# How a nanobody meets the strand and loops of a DUF3221 domain protein

## The surface being covered

The target is a bacterial DUF3221 domain-containing protein, and the binder is a nanobody, a single antibody domain that reaches its target through loops called CDRs. The patch it covers combines a stretch of strand with nearby loops. It offers both greasy and charged side chains, so a binder here has to satisfy both. Every structure and every outcome below was computed from modelled interfaces; none was measured.

Target sequence: MKKWTSFILILIIALNLAGCSNRNVNRNLQNKPDITGTVLEVQDNSILLEINKEGYPDGTRCKVSLNEKNRDNYAEVSVGDEVVVYYDGKIAESDPLQINTVYGITLKNSVD

Starting binder sequence: QVQLVESGGGLVQAGGSLRLSCAASGRSISTYNMGWFRQAQGKEREFVATIRARDGSTYYTNSVKGRFTISRDDATNTVYLQMNSLKPEDTAIYYCAASTIWPVSGRMDPEDVDYWGQGTQVTVSS

Structure prediction before any mutation:
């Protein structure tokens, strides 16, 4: 039954690659650094947040890049949504701030 | 473009002190996190110290804590590394580095460096 176990593993990987990745993104994101913010703008390749993060004044703006390879891991967002951004822990400290490597974006309390 | 030129390297006896300078030109360093790396012969370039542009926070690799002090003078566009209680293990080429990135760890990653200096040799004899 090694062929069946290999086939199951391939199928699981293909489902993950084919956009069934929301559950896997959430599991894989648990240990990644994160930042919470409110969406101010949505553009094709970035969103602008007003962030809440220790070490930065409240209302600090952060441009979050939408990396093409990770697009399946990003929730659809609109201006005014509160989101959690999972990233590589690196912030370019320009004005606005920039996060250039983004592993996932989830809606915070969006259901309610 | 930023150009970084290190100076102040040389030969010093163990237990001695040395002050490295990194003169920046082309642009102000006031928006850059600045750092020092070193590379001993046969080893990979390693992080030594960094100083944050935003708030002046500093981070050091463990082997230099308490002995080395990084500082910056944005008015003169210069970064310093004061090295006290030098050991033979501190022998290396020391590189100045500039990056806009601040990682949560506080340790500058060489992959994030925007500009490198050409290096200055520090040799600590026993």
């Amino acid at each position: 039954m090694k062929k069946w176990t290999s086939f199951i593993l391939i199928l699981i990987i293909a489902l993950n690659l084919a956009g069934c990745s929301n559950r896997n993104v959430n599991r894989n994101l648990q240990n990644k650094p994160d930042i919470t913010g409110t969406v101010l703008e949505v553009q094709d390749n970035s969103i602008l947040l007003e962030i809440n993060k220790e070490g930065y004044p409240d209302g600090t703006r952060c441009k979050v890049s939408l990396n093409e390879k990770n697009r399946d891991n990003y929730a659809e967002v609109s201006v005014g949504d509160e989101v959690v951004v999972y990233y590589d822990g690196k912030i370019a400290e320009s004005d606005p701030l920039q996060i250039n490597t983004v592993y996932g974006i989830t809606l915070k309390n969006s259901v309610d | 473009q930023v150009q970084l030129v290190e100076s102040g390297g040389g030969l010093v006896q163990a237990g001695g002190s040395l002050r490295l300078s990194c003169a920046a030109s082309g642009r102000s360093i006031s928006t850059y996190n600045m750092g020092w790396f070193r590379q001993a012969q046969g080893k990979e370039r390693e992080f030594v110290a960094t100083i944050r542009a935003r708030d002046g926070s500093t981070y050091y690799t463990n082997s230099v804590k308490g002995r080395f002090t990084i500082s910056r003078d944005d008015a003169t566009n210069t970064v310093y590394l004061q090295m006290n209680s030098l050991k033979p293990e501190d022998t290396a080429i020391y590189y100045c580095a500039a990056s806009t990135i601040w990682p949560v760890s506080g340790r500058m990653d060489p992959e994030d460096v925007d500009y490198w200096g050409q290096g200055t040799q520090v040799t600590v004899s026993s």

Residues are counted sequentially along each chain, not by an antibody numbering scheme.

On the target, Tyr87, Lys90, Ile91 and Ala92 lie in strands, while Pro33, the Lys53 to Tyr56 stretch, Gly89 and Glu93 lie in loops. In the starting design, binder CDR2 placed Arg52 and Arg54 near target Tyr56 and Glu93. CDR3 supplied the rest. The backbones of Thr100, Trp102 and Val104 hydrogen-bonded to the backbones of Glu93, Ile91 and Gly89. Ile101 lay against Lys90 and Ala92, and Asp109 and Asp112 formed salt bridges with Lys90.

## Around Glu93 and Lys90

Step 1 combined two mutations, N33D in CDR1 and W102Y in CDR3. Asn33 had only a slight contact with target Glu93. Trp102 lay against Glu93 and made its backbone hydrogen bond to Ile91. Binding of this binder to the target, given N33D and W102Y, was predicted to stay about level, so the working design was kept. Tyr102 preserved both of the tryptophan's contacts, plausibly because it is also a large aromatic. Asp33 put a negative charge close to Glu93, a likely drawback, but the pair cannot be separated.

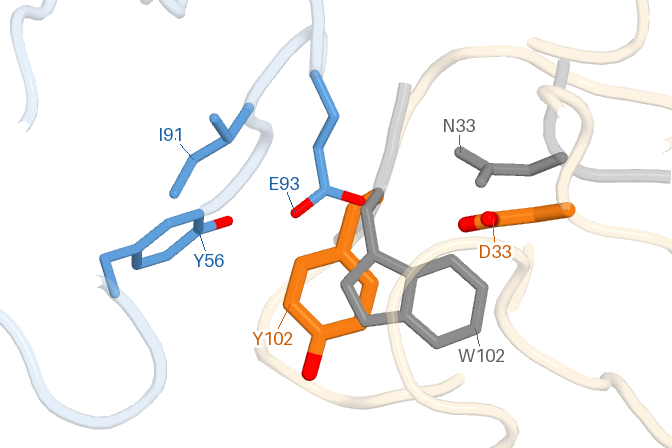
Close-up of N33D and W102Y near target Tyr56, Ile91 and Glu93, with old side chains gray, new ones orange and target residues blue. Here and below, any dashes link polar atoms that lie close in one sampled model; some don't hold up in repeat predictions, and the text doesn't count them.

Step 2 combined I101R and D112K. Ile101 had covered target Lys90 and Ala92, and Asp112 had paired its charge with Lys90. The complex between the target and the I101R, D112K variant was predicted to bind far less tightly than the working design, which stayed as it was. The model gave no reliable placement for either new residue. Two added positive charges facing Lys90 would be expected to repel it, though the shares of blame are unknown.

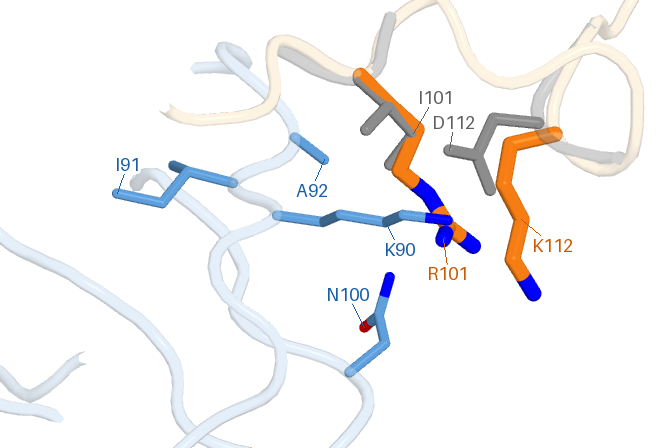
Close-up of I101R and D112K, laid onto the earlier design's pose, with target Lys90, Ile91, Ala92 and Asn100.

## The Tyr56 loop and the neighbouring CDR3 residues

Step 3 combined R54L in CDR2 with S105D in CDR3. Arg54 lay against target Tyr56 and Glu93; Ser105 had no lasting contact with the target. The effect of R54L and S105D on binding was predicted to be positive, a plain gain, and both mutations were carried into the working design. Leu54 rested on the same two residues, and Asp105 still touched nothing steadily. A nonpolar side chain may suit the face of Tyr56 better, but the gain belongs to the pair.

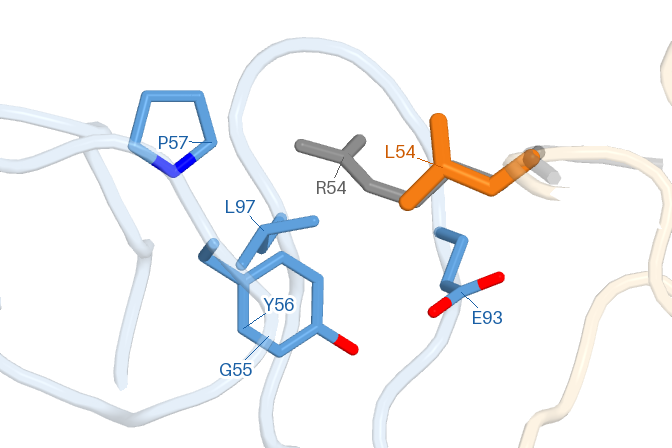
Close-up of R54L beside target Gly55, Tyr56, Pro57, Glu93 and Leu97.

Step 4 combined P103L and V104P. Pro103 had grazed target Gly89 and Lys90, while Val104 nestled against Pro33 and Gly89 and held Gly89 by a backbone hydrogen bond. Where P103L and V104P were made, this binder's predicted affinity slipped plainly, and the working design stood. Leu103 now leaned on Lys90, but Pro104 kept only a trace of contact with Gly89, and Arg52 lost its hydrogen bond to Tyr56. The lost backbone bond probably mattered, since proline constrains the backbone.

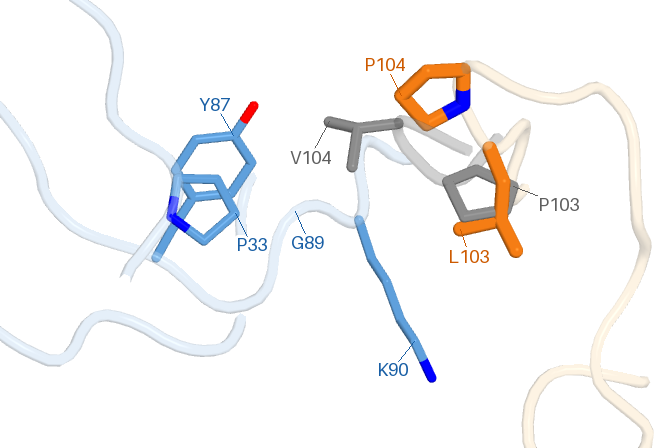
Close-up of P103L and V104P near target Pro33, Tyr87, Gly89 and Lys90.

Step 5 made one mutation, T100R. Thr100 met target Glu93 through a backbone-to-backbone hydrogen bond. For the binder in complex with the target, the T100R variant was predicted to be a roughly affinity-neutral change and was not carried forward. Arg100 kept the same bond. That contact does not depend on the side chain, which may be why the swap cost little.

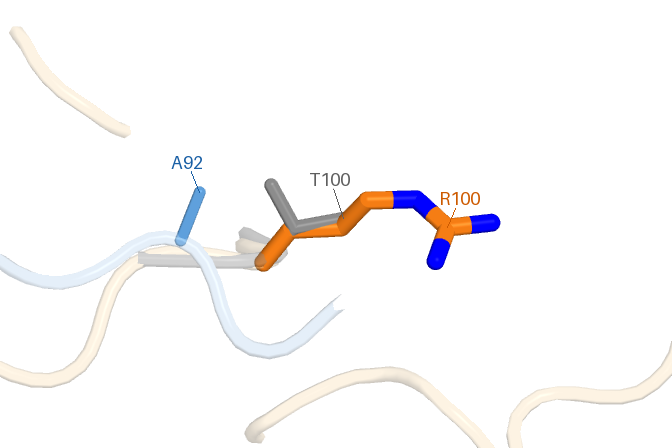
Close-up of T100R with target Ala92.

Step 6 combined N33G and V104K. Asn33 still had its faint contact with target Glu93, and Val104 its packing on Pro33 and Gly89 plus the backbone bond. The binder bearing N33G and V104K was predicted to underperform the working design by a wide margin, so neither mutation was kept. Neither new residue was placed with confidence. A long, charged lysine is a poor match for the nonpolar contact valine made with Pro33, a likely but unisolated cause.

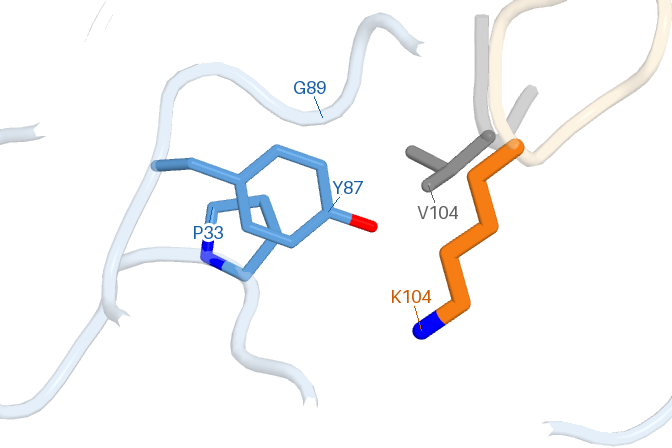
Close-up of V104K near target Pro33, Tyr87 and Gly89.

## The acids near Lys90 and the arginine of CDR2

Step 7 made P103S. Pro103 only skimmed target Gly89 and Lys90. Binding of this binder to the target, given P103S, was predicted to rise plainly, and Ser103 joined the working design. Ser103 touched the same two residues just as lightly, but binder Glu111 now formed a salt bridge with Lys90. That extra charge pair is a reasonable explanation for the gain.

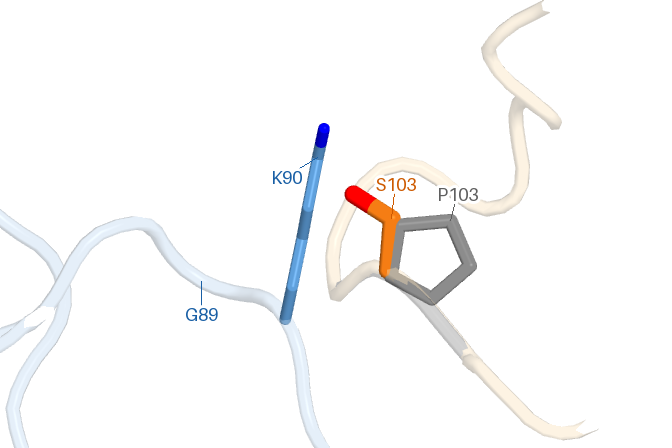
Close-up of P103S with target Gly89 and Lys90.

Step 8 made D109L, replacing an aspartate that formed a salt bridge with target Lys90. The complex between the target and the D109L variant was predicted to bind less tightly than the working design, which was retained. Leu109 merely brushed Lys90, and Glu111 lost its salt bridge too. A greasy side chain gives nothing to balance the lysine's charge, the likely reason for the loss.

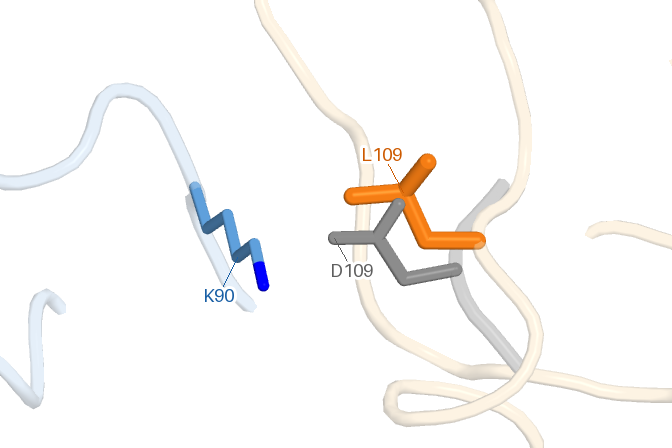
Close-up of D109L with target Lys90.

Step 9 made R52V. Arg52 hydrogen-bonded to target Tyr56 and formed a salt bridge with Glu93. The effect of R52V on binding was predicted to be strongly negative, and Arg52 stayed. Val52 had no steady contact. Elsewhere, Asn33 gained a hydrogen bond to Glu93, Leu54 reached Gly55, and Trp102 reached Lys53. With gains set against losses, the contacts alone do not explain so large a drop.

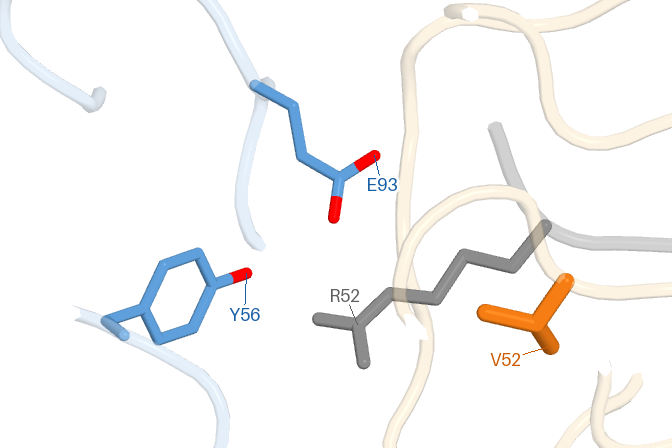
Close-up of R52V with target Tyr56 and Glu93.

Step 10 combined D109L with E111I, replacing both acids that formed salt bridges with target Lys90. Where D109L and E111I were made, this binder's predicted affinity slipped, and both acids were kept. Leu109 and Ile111 each touched Lys90 only lightly. As with D109L alone, losing negative charge beside a lysine probably hurt; what E111I added is unclear.

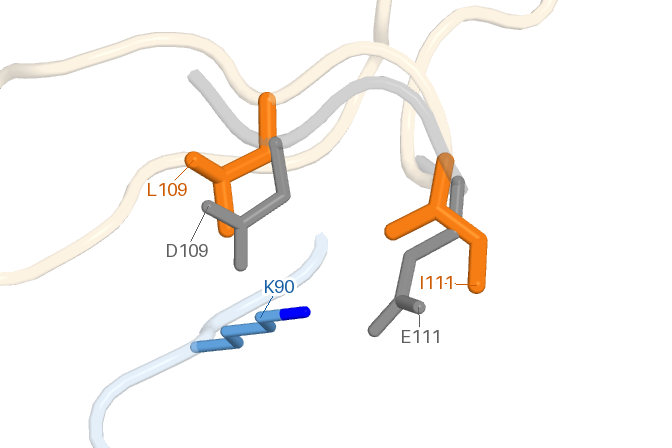
Close-up of D109L and E111I with target Lys90.

Step 11 made T100K, at the position whose backbone bonded to that of target Glu93. For the binder in complex with the target, the T100K variant was predicted to be a nearly affinity-neutral change, and Thr100 remained. Lys100 kept the backbone bond, as Arg100 had, which again suggests that a long basic side chain is tolerated here.

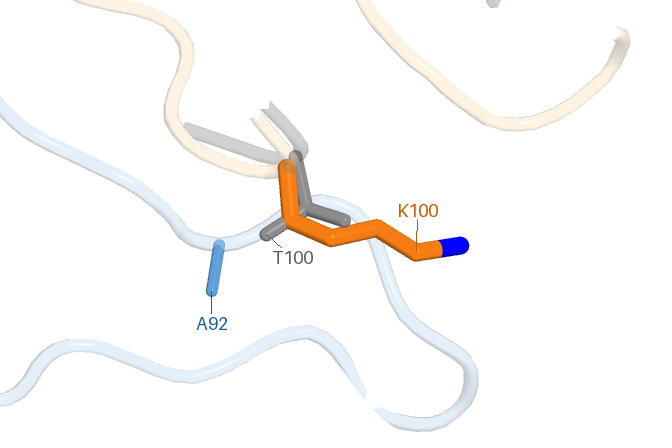
Close-up of T100K with target Ala92.

Step 12 combined R52Y and T100R. Arg52 was making its hydrogen bond to target Tyr56 and its salt bridge with Glu93, and Thr100 its backbone bond to Glu93. The binder bearing R52Y and T100R was predicted to outperform the working design plainly, and both mutations were carried forward. Tyr52 had no steady contact, while Arg100 kept the backbone bond. Asn33, Leu54 and Trp102 gained the same contacts with Glu93, Gly55 and Lys53 seen with Val52. The contacts therefore don't explain why tyrosine fared so differently from valine; its larger, aromatic side chain may matter. T100R had been neutral alone in an earlier background, but the credit remains shared.

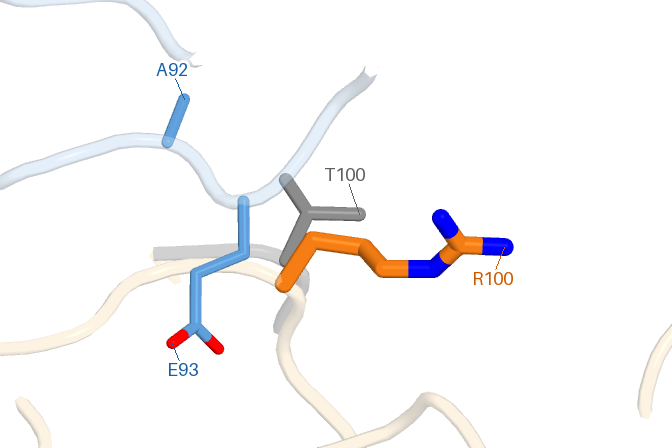
Close-up of T100R with target Ala92 and Glu93.

## The CDR3 stretch from 100 to 109

Step 13 made W102H. Trp102 now lay against target Lys53, Ile91 and Glu93, besides its backbone bond to Ile91. Binding of this binder to the target, given W102H, was predicted to drop sharply, and Trp102 stayed. His102 kept the backbone bond and its contact with Glu93 but no longer covered Lys53 or Ile91. Histidine is smaller and more polar, so lost coverage is the likely cause.

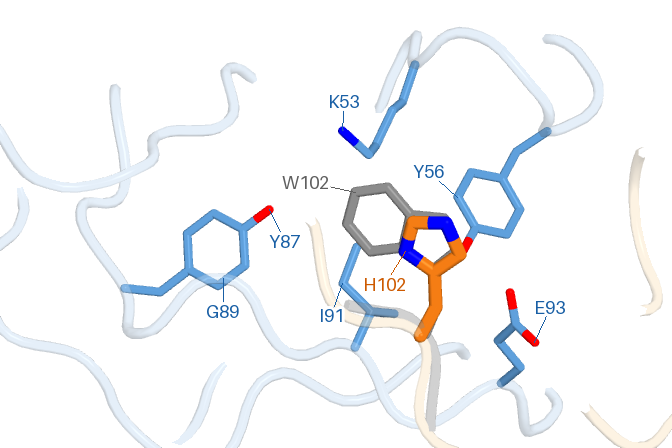
Close-up of W102H near target Lys53, Tyr56, Tyr87, Gly89, Ile91 and Glu93.

Step 14 combined R100E and S103G. Arg100 had its backbone bond to target Glu93, and Ser103 its light touch on Gly89 and Lys90. The complex between the target and the R100E, S103G variant was predicted to bind far less tightly than the working design, which was unchanged. Neither replacement could be placed reliably. Glu100 would bring like charge towards Glu93, a plausible problem, though S103G may share the blame.

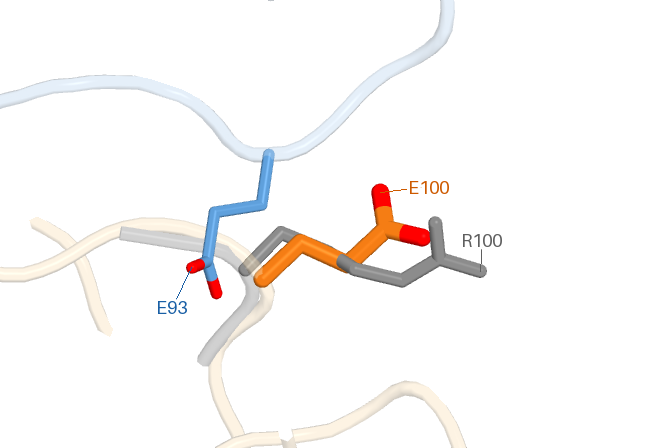
Close-up of R100E, laid onto the earlier design's pose, with target Glu93.

Step 15 made S103I at the same lightly touching serine. The effect of S103I on binding was predicted to be strongly negative, and Ser103 stayed. Ile103 actually pressed more firmly on target Lys90. More contact did not help, perhaps because a bulky, greasy side chain suits a charged lysine poorly.

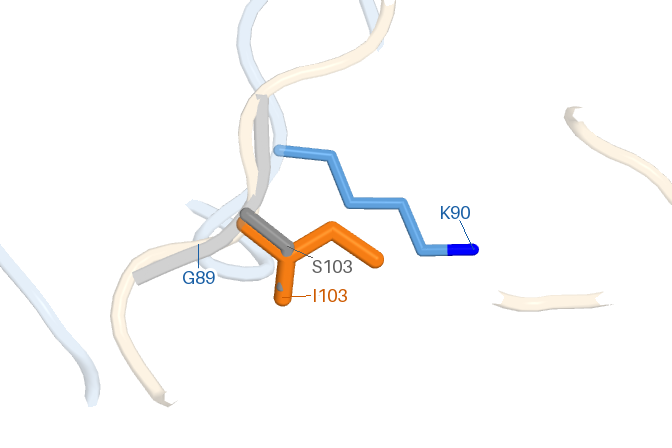
Close-up of S103I with target Gly89 and Lys90.

Step 16 made D109G, removing the side chain that formed a salt bridge with target Lys90. Where D109G was made, this binder's affinity was predicted to be about preserved, and the working design kept Asp109. Gly109 had no steady contact. Glu111 and Asp112 could still balance Lys90, which may be why this loss was tolerated.

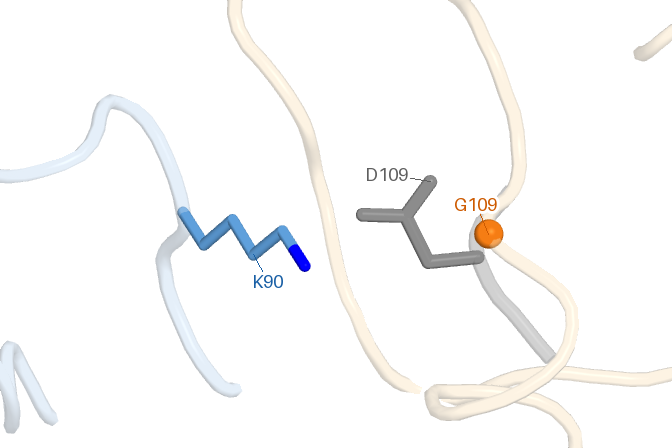
Close-up of D109G with target Lys90.

Step 17 made W102M, replacing the tryptophan over target Lys53, Ile91 and Glu93. For the binder in complex with the target, the W102M variant was predicted to be an affinity-reducing change, a plain one, and was not adopted. Met102 kept the backbone bond and touched Tyr56, Ile91 and Glu93, but not Lys53. Methionine is greasy but not aromatic, which may account for the loss.

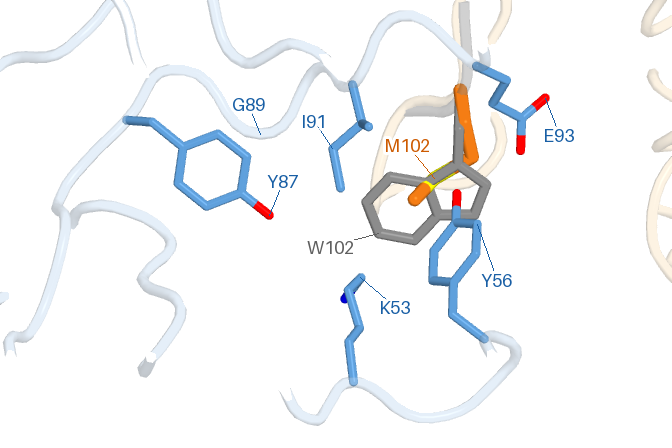
Close-up of W102M near target Lys53, Tyr56, Tyr87, Gly89, Ile91 and Glu93.

Step 18 made R100P, again at the backbone bond to target Glu93. The binder bearing R100P was predicted to underperform the working design severely, and Arg100 stayed. The modelled position of Pro100 was not trustworthy. Proline restricts the backbone, and the backbone is what made this contact, so its disruption is a fair inference.

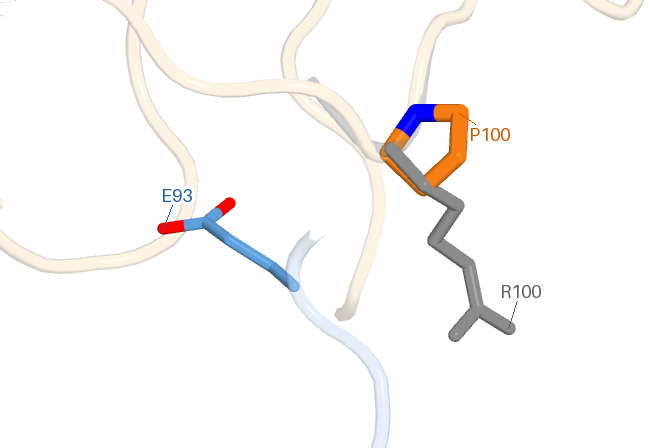
Close-up of R100P, laid onto the earlier design's pose, with target Glu93.

Step 19 made S103P, restoring the starting residue where serine grazed target Gly89 and Lys90. Binding of this binder to the target, given S103P, was predicted to drop sharply, so Ser103 was kept. Pro103 had no dependable placement. Proline's rigidity may fit the altered loop badly, but the contacts do not show why the penalty was so large.

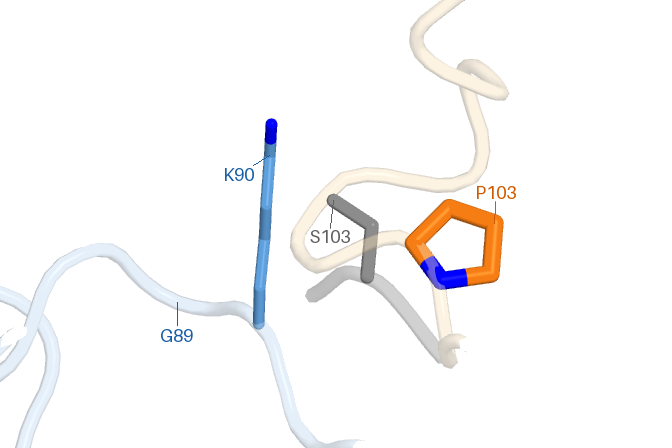
Close-up of S103P, laid onto the earlier design's pose, with target Gly89 and Lys90.

The best design overall was the one reached at step 12, carrying R52Y, R54L, T100R, P103S and S105D. It was predicted to bind far better than the starting design.

Best binder sequence: QVQLVESGGGLVQAGGSLRLSCAASGRSISTYNMGWFRQAQGKEREFVATIYALDGSTYYTNSVKGRFTISRDDATNTVYLQMNSLKPEDTAIYYCAASRIWSVDGRMDPEDVDYWGQGTQVTVSS

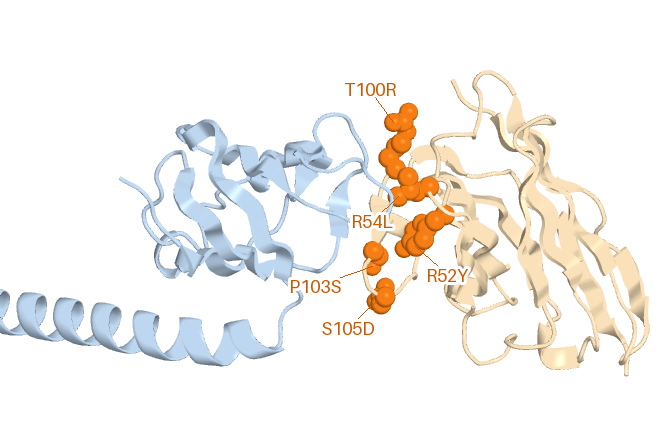
The whole complex, with the target pale blue, the binder pale orange and the side chains that differ from the start shown as orange spheres.

## What this target wants from a binder

The predictions favor a CDR3 that runs its backbone along target Gly89, Ile91 and Glu93. At position 100, threonine, arginine and lysine all kept that bonding, while proline was strongly disfavored and glutamate fared badly alongside another mutation. Position 102 favors a large aromatic: tryptophan was best supported, tyrosine held level in a paired test, and histidine and methionine lost ground.

Around target Lys90, the predictions favor negative charge from positions 109, 111 and 112. Asp109 seems replaceable by glycine in the best design, but leucine there was unfavorable in an earlier one. Positive charge at 112 and in place of Ile101 is best avoided, although those two were only tested together.

Position 103 favors small, polar serine over proline or bulky isoleucine. Val104 looks worth keeping as a compact nonpolar residue against Pro33, though its replacements always came with other mutations. In CDR2, leucine at 54 and tyrosine at 52 belong to favored combinations, and valine at 52 is one to avoid. The wider lesson is that more contact did not always mean better predicted binding: the kind of side chain mattered too.